# Reading a minibinder interface on a SnoaL-like protein

Target, a SnoaL-like protein from Glycomyces: MHCRKEIAPNPRQAVSYSCFFLNVLTGRKPASEARLFATDEGWAAFARVRRRVPGHFSQVRVRKATLPTATTAEVVAMVENGRSHLAMTFSFTATQHGWRLAHCELLDRTQPRHLL

Starting design, a 65-residue minibinder: QAPRRRRRVTIIPDRGGDYFFVQLQLGDRRFRLFLSRSELEELLRRLPGVPYHIDNDFEDYEVDV

Predicted structure:
């Protein structure tokens, strides 16, 4: 087996990783395929998001992928489910075995008065 | 390392322009929000003097559902 030093992905790779997890949420891919590409913490976070997400989406778009460090990627996706609008974030980290989902969040609409 | 910003708002609009992913940096703390236009306007009103940036430089990659 040839192990290469992992290079930080470009934003397009981060988009592809996020699309893979989004396809699990939409039911186009089985969850068993995704488990290997998440850390224990990332999978736990993803499982929590899966329980909160409605059974289908009408539209999903990845809007932004960034590389805050050489070993991390962050992705924002926007999701419609009927008349509901949601955002999701995915955080990936580099490991010796490749990139893994390290965290994700589902963001409902938030009233600013609760922030300050 | 990279300079640390004290306060900044980064705004990523939805394609329709009605909803916004917002990252609010306050010192070492970061908040991620998903806001309507009126909620975003309220947030910015509560943060006078905080620079904000609307990030339209992104990939808009649609996922089949």
């Amino acid at each position: 087996m040839h192990c290469r030093k992992e290079i930080a992905p470009n934003p397009r790779q981060a988009v592809s990783y996020s699309c893979f997890f989004l396809n699990v949420l939409t039911g186009r891919k089985p969850a068993s395929e995704a488990r290997l590409f998440a850390t224990d913490e990332g999978w736990a976070a993803f499982a929590r998001v899966r329980r909160r997400v409605p059974g289908h989406f009408s539209q999903v778009r990845v809007r932004k992928a960034t590389l805050p460090t050489a070993t991390t990627a962050e992705v924002v996706a926007m999701v419609e489910n009927g008349r509901s609008h949601l955002a999701m974030t995915f955080s990936f980290t580099a490991t010796q075995h490749g990139w893994r989902l390290a965290h994700c969040e589902l963001l409902d609409r938030t009233q600013p008065r609760h922030l300050l | 390392q990279a300079p640390r910003r004290r306060r900044r708002v980064t705004i990523i609009p939805d394609r329709g322009g009605d909803y916004f992913f917002v990252q609010l940096q306050l010192g070492d703390r970061r908040f991620r929000l998903f806001l309507s236009r009126s909620e975003l306007e309220e947030l910015l009103r509560r943060l006078p003097g905080v620079p904000y940036h609307i990030d339209n430089d992104f990939e808009d990659y649609e996922v089949d559902v």

The site spans target strands carrying Val60 to Ala65, Glu74, Met78 and His85 to Thr89, a helix bearing Val15 and Cys19, and the stretch from Arg109 to Leu116.

All structures and binding outcomes here come from computational prediction, not laboratory measurement. Each candidate is made from the best design so far and compared with it. Edited residues are always the binder's, and target residues are marked as such.

## Candidate 1

Problem: Do Phe58Pro and Glu62Arg together compromise predicted recognition of the target?

Solution: No, predicted recognition improves, and both edits are carried forward. In the binder's C-terminal loop, Phe58 lies against target Arg63 and Lys64, whereas proline only grazes Arg63. Arg62 gives up glutamate's hydrogen bond to target Gln59 and puts a positive charge beside target Arg61. Neither looks helpful, but binder Glu59 gains a backbone hydrogen bond to target Arg63, so proline may shape the loop favorably. This candidate cannot divide the credit between the edits.

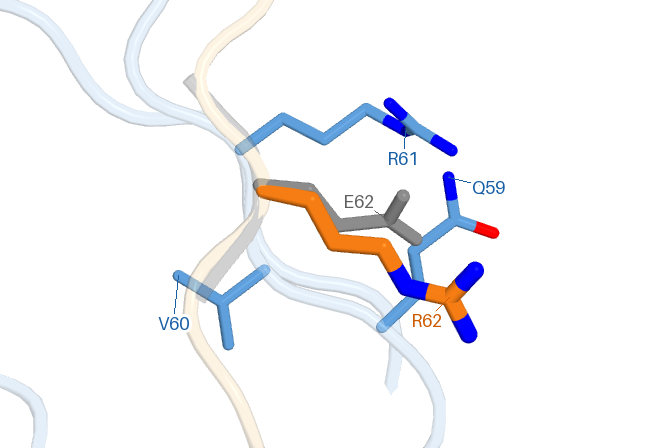
Glu62Arg near target Gln59, Val60 and Arg61, with the old side chain gray, the new one orange and target residues blue. Throughout, dashed lines are the polar contacts of just the one model drawn; the text counts only contacts that most of the models share.

## Candidate 2

Problem: Would Pro13Arg be a predicted step backward for this binder?

Solution: Yes, modelled binding worsens. Pro13, in the first strand, makes a backbone hydrogen bond to target Arg63, while the arginine cannot be placed reliably. Losing proline's rigid ring may loosen this segment.

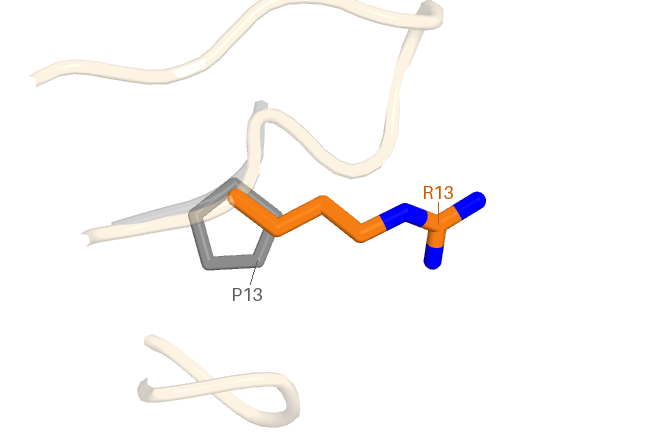
Pro13Arg, with no target residue near enough to draw.

## Candidate 3

Problem: Is predicted binding impaired by Tyr61Arg?

Solution: No, it is preserved in the model, though the edit is not kept. This loop tyrosine rests on target Val15 and Cys19. Arginine loses Cys19 but retains Val15 and the backbone pairing with target Val62, suggesting that the aromatic ring is dispensable.

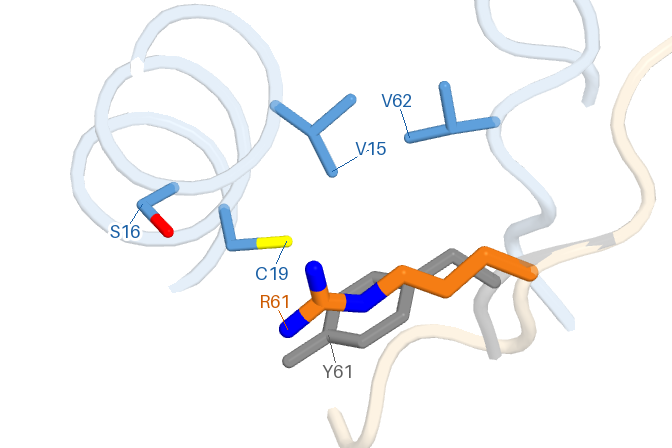
Tyr61Arg beside target Val15, Ser16, Cys19 and Val62.

## Candidate 4

Problem: Is Arg29Lys expected to be affinity-enhancing or affinity-reducing?

Solution: It is expected to be neither. Position 29 lies in the third strand, where neither arginine nor lysine touches the target consistently. Arg29 stays.

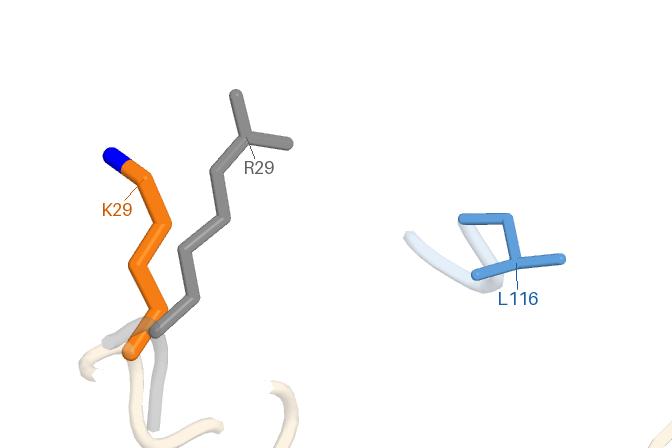
Arg29Lys, shown with target Leu116.

## Candidate 5

Problem: Would you expect Asp64Gly to help this binder engage the target?

Solution: No, predicted engagement seems unaffected. Near the binder's end, both aspartate and glycine only brush target Asn23 and Arg28. Binder Val65 loses contact with target Thr26 and Val60 at no evident cost. Asp64 stays.

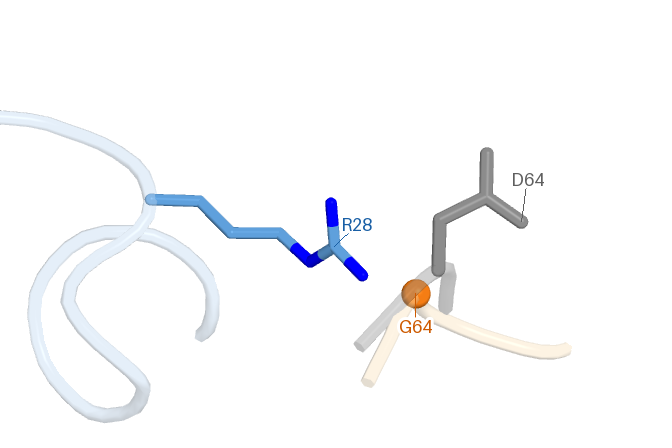
Asp64Gly near target Arg28.

## Candidate 6

Problem: Does Ser36Thr compromise recognition in the model?

Solution: No, computed recognition is essentially unchanged. In the third strand, threonine's extra methyl turns a glancing contact with target Arg109 into a closer one, and binder Arg32 gains a hydrogen bond to target Thr89. These additions bring no clear benefit, so Ser36 remains.

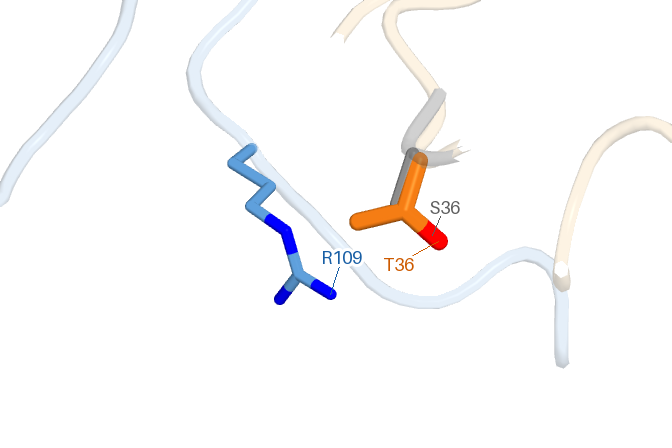
Ser36Thr next to target Arg109.

## Candidate 7

Problem: Would Arg29Asp set this binder back in the predictions?

Solution: No, the predicted result is more like standing still. Aspartate, like arginine, finds no lasting partner on the target, which probably explains why reversing the charge matters so little. Binder Arg32 picks up contact with target Thr89, but the edit is not adopted.

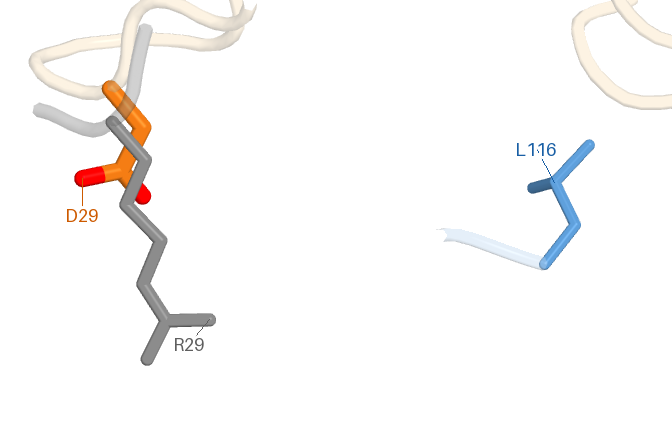
Arg29Asp, shown with target Leu116.

## Candidate 8

Problem: Is modelled binding impaired by Glu59Ile?

Solution: Not at all; it is predicted to be enhanced, and Ile59 joins the best design so far. Isoleucine keeps this loop position's backbone hydrogen bonds to target Arg63 and its contacts with Arg63 and Lys64, and also reaches target Val62. A branched hydrophobic side chain plausibly suits that valine and the hydrocarbon stems of the basic residues better than a carboxylate does.

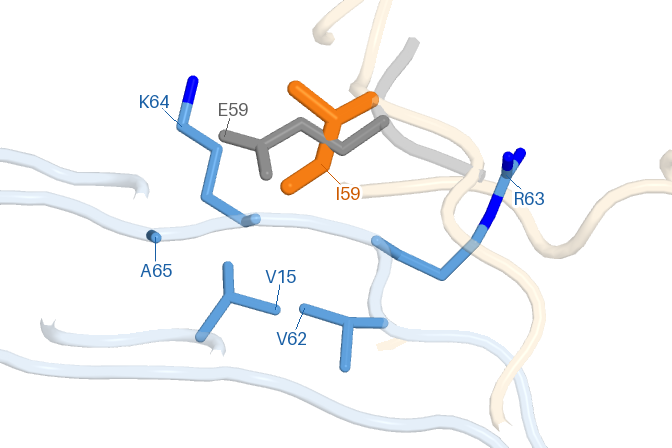
Glu59Ile among target Val15, Val62, Arg63, Lys64 and Ala65.

## Candidate 9

Problem: Are Tyr19Thr and Leu43Ile together expected to enhance or reduce affinity?

Solution: They are expected to reduce it, so neither is kept. Tyr19, in the second strand, lies against target His85 and Arg109, while the shorter threonine scarcely reaches His85. In the helix, leucine and isoleucine both meet target Pro112. Binder Asp14 also trades its backbone hydrogen bond to target Arg63 for contacts with target Met78 and His85. The missing ring is a plausible cause, but neither edit is tested alone.

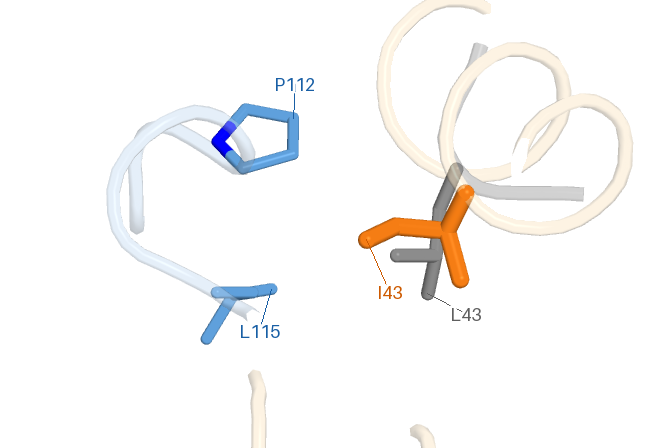
Leu43Ile beside target Pro112 and Leu115.

## Candidate 10

Problem: Should Asp64Glu help the binder engage the target?

Solution: No, engagement looks much the same in the model. Asp64 now makes a backbone hydrogen bond to target Arg28, and the longer glutamate rests against that residue instead. The charge is unchanged and the two arrangements appear equivalent, so Asp64 is retained.

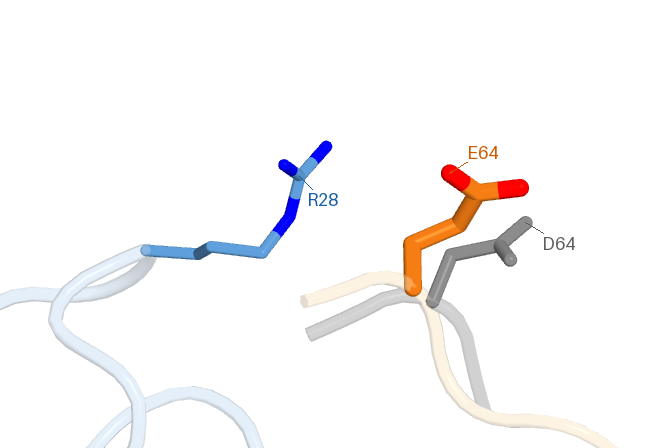
Asp64Glu near target Arg28.

## Candidate 11

Problem: Does Ile59Val compromise predicted recognition of the target?

Solution: Yes, predicted recognition is compromised, and Ile59 stays. Valine touches the same target residues, Val62, Arg63 and Lys64, and keeps the backbone hydrogen bonds. Being one carbon smaller, it may fill the space less well. Binder Tyr61 also loses target Cys19, although Candidate 3 suggests that this alone costs little.

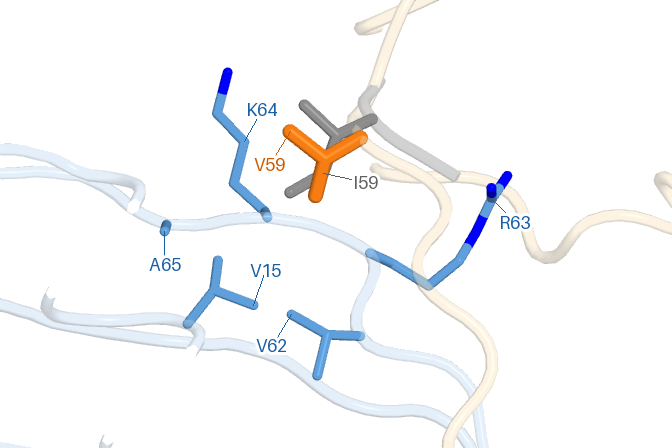
Ile59Val among target Val15, Val62, Arg63, Lys64 and Ala65.

## Candidate 12

Problem: Would Arg15Lys be a step backward for computed binding?

Solution: No, computed binding holds level. In the loop after the first strand, either side chain lies against target Arg61 despite their like charges. Lysine preserves both the contact and the possible repulsion, and Arg15 remains.

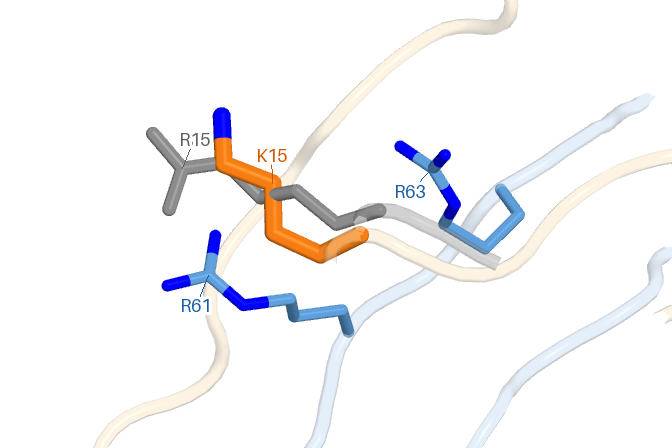
Arg15Lys near target Arg61 and Arg63.

## Candidate 13

Problem: Is predicted binding impaired by Pro58Phe?

Solution: Yes, it is severely impaired in the model, so Pro58 stays. Both residues contact target Arg63. With phenylalanine restored, binder Asp57 regains a backbone hydrogen bond to target Lys64, but binder Ile59 loses its contact with that lysine. Proline probably holds the loop in a shape that seats Ile59. This isolates its value in the present design, while the value of binder Arg62 remains unknown.

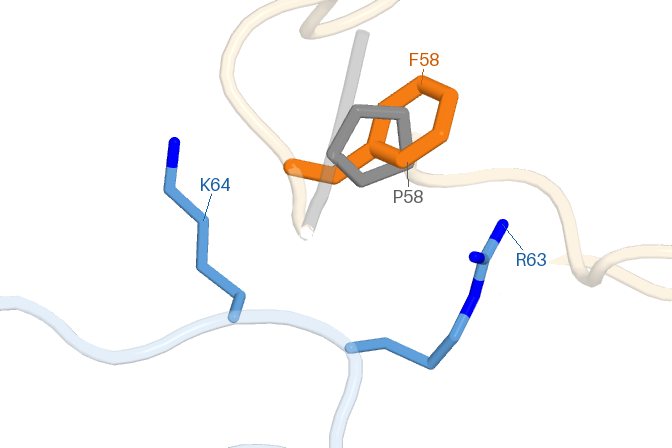
Pro58Phe beside target Arg63 and Lys64.

## Candidate 14

Problem: Is Pro13Ala expected to raise or lower affinity?

Solution: It is expected to lower it, and the edit is dropped. Alanine keeps the backbone hydrogen bond to target Arg63, so direct contacts do not account for the decline. Since a small neutral residue and a large charged one both fall short, proline's restraint of the backbone is a likely explanation.

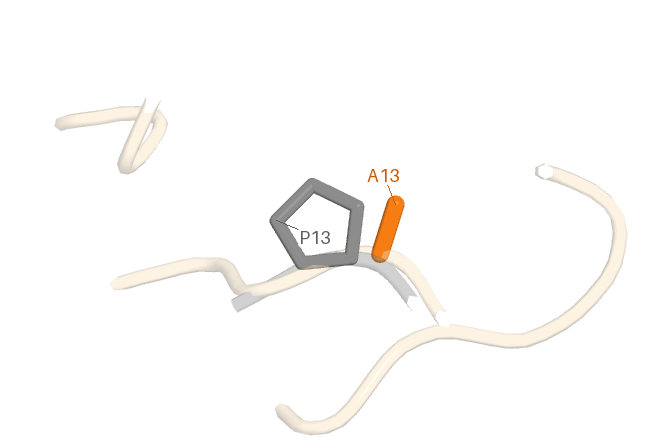
Pro13Ala, with no target residue within drawing range.

## Candidate 15

Problem: Would you expect Pro13Leu to help this binder engage the target?

Solution: No, it is predicted to hinder engagement greatly, and Pro13 stays. Leucine also keeps the backbone hydrogen bond to target Arg63, but neighboring binder Asp14 loses its own bond to that residue and gains contact with target Met78. The segment appears to shift, and hydrophobic bulk seems no substitute for proline's geometry.

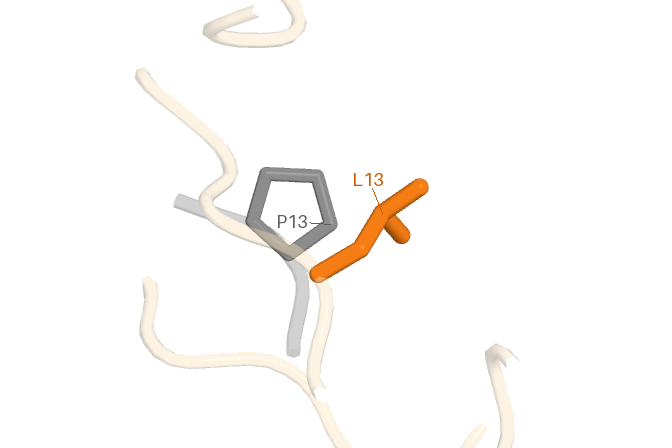
Pro13Leu, with no target residue close enough to show.

## Candidate 16

Problem: Do Arg30Lys and Phe34Met together compromise modelled recognition?

Solution: Yes, modelled recognition suffers, and both third-strand edits are dropped. Arg30 forms a salt bridge with target Glu74 that the shorter lysine does not sustain. Met34 keeps phenylalanine's contacts with target Met78, His85, Leu86 and Ala87, but exchanges target Leu107 for Arg109 and loses the backbone pairing with target Thr110. Either the lost salt bridge or the loss of the rigid ring could be responsible.

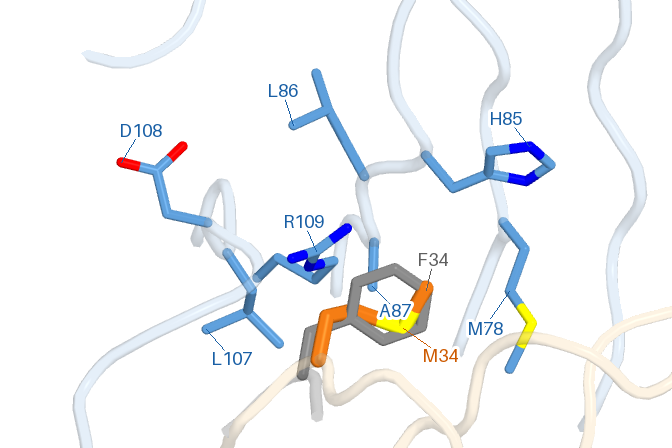
Phe34Met among target Met78, His85, Leu86, Ala87, Leu107, Asp108 and Arg109.

## Candidate 17

Problem: Would Asp64Tyr be a predicted step backward?

Solution: No, the design is predicted to stay about where it is. Tyrosine loses the backbone hydrogen bond to target Arg28 and only skims target Asn23 and Arg28. With glycine, glutamate and tyrosine all tolerated, this position seems peripheral. Asp64 remains.

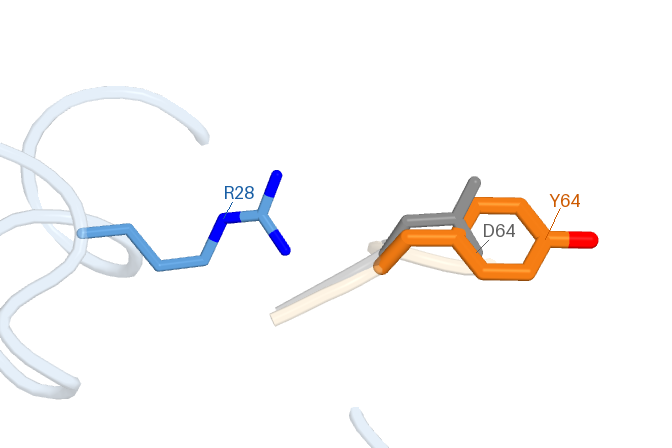
Asp64Tyr near target Arg28.

## Candidate 18

Problem: Is computed binding impaired by Arg15Gln together with Asp64Ile?

Solution: Yes, computed binding is greatly impaired, and neither edit is kept. Gln15 replaces the like-charge pairing with a hydrogen bond to target Arg61, which looks favorable. Ile64 loses the backbone hydrogen bond to target Arg28, as tyrosine does harmlessly, and binder Glu39 slips off target Pro112. These contacts do not explain so large a drop. The tolerance of position 64 casts suspicion on Gln15, but isoleucine or the combination could be at fault.

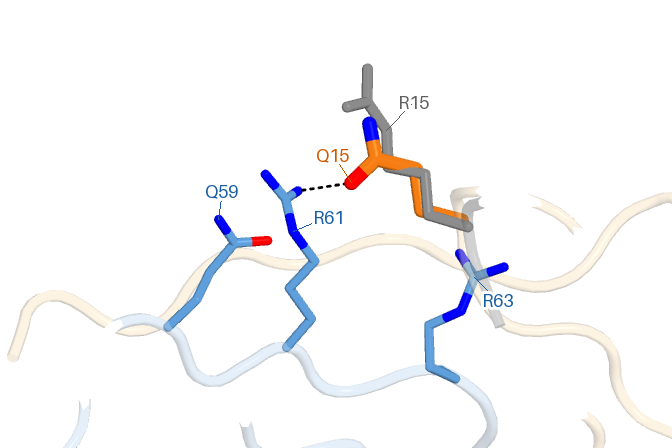
Arg15Gln near target Gln59, Arg61 and Arg63.

## Candidate 19

Problem: Is Glu39Thr expected to be affinity-enhancing or affinity-reducing?

Solution: It is expected to be enhancing, and Thr39 is carried forward. In the helix, Glu39 forms a salt bridge with target Arg109 and touches target Pro112. Threonine gives up the bridge, keeps Pro112 and adds target Leu115. Binder Leu33 loses Leu115, but binder Glu42 gains it, while binder Leu24 reaches target Leu116 and binder Phe34 reaches target Arg109. A smaller, uncharged residue may let the target's nonpolar tail settle more closely against the binder.

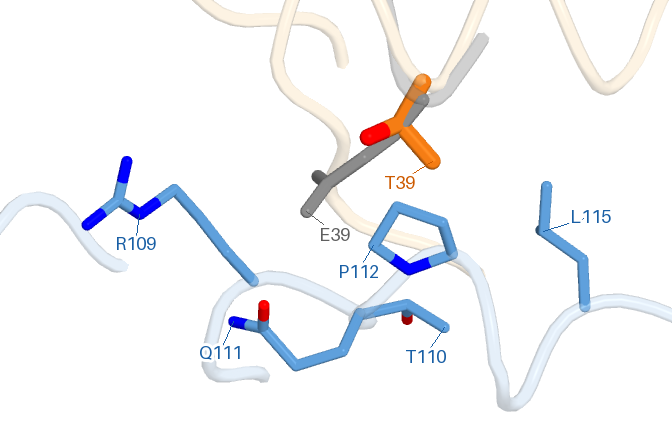
Glu39Thr beside target Arg109, Thr110, Gln111, Pro112 and Leu115.

## The resulting design

The best design overall is Candidate 19: QAPRRRRRVTIIPDRGGDYFFVQLQLGDRRFRLFLSRSTLEELLRRLPGVPYHIDNDPIDYRVDV

It carries Glu39Thr, Phe58Pro, Glu59Ile and Glu62Arg. Its predicted binding is far better than that of the starting design, and its interface is modelled with confidence.

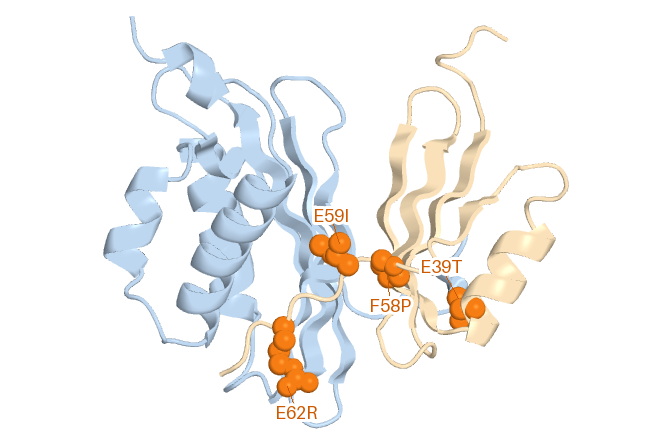
The whole final complex, with the target pale blue, the binder pale orange and side chains that differ from the start as orange spheres.

## What this target wants from a binder

The predictions favor a binder loop that runs along target Val60 to Lys64, paired to it through the backbones of binder residues 59, 61 and 63. Position 59 does best with isoleucine, ahead of glutamate or the smaller valine. Proline is preferred at binder positions 58 and 13, probably for backbone shape. At binder position 39, threonine facing target Pro112 and Leu115 is favored over glutamate and its salt bridge.

On the binder's strands, the predictions support keeping aromatic Tyr19 and Phe34 around target His85, and Arg30 opposite target Glu74, although that evidence comes only from paired edits. Binder Phe21 on target Val76, Thr89 and Leu107, and binder Arg32 bridging target Glu74 and Glu105, are present from start to finish but untested.

Binder positions 29, 36, 61 and 64 tolerate the single edits tried, and position 15 accepts arginine or lysine. The predictions argue against replacing either proline, shrinking Ile59, or combining Gln15 with Ile64. They also caution against judging an edit by a new hydrogen bond or a relieved charge repulsion alone.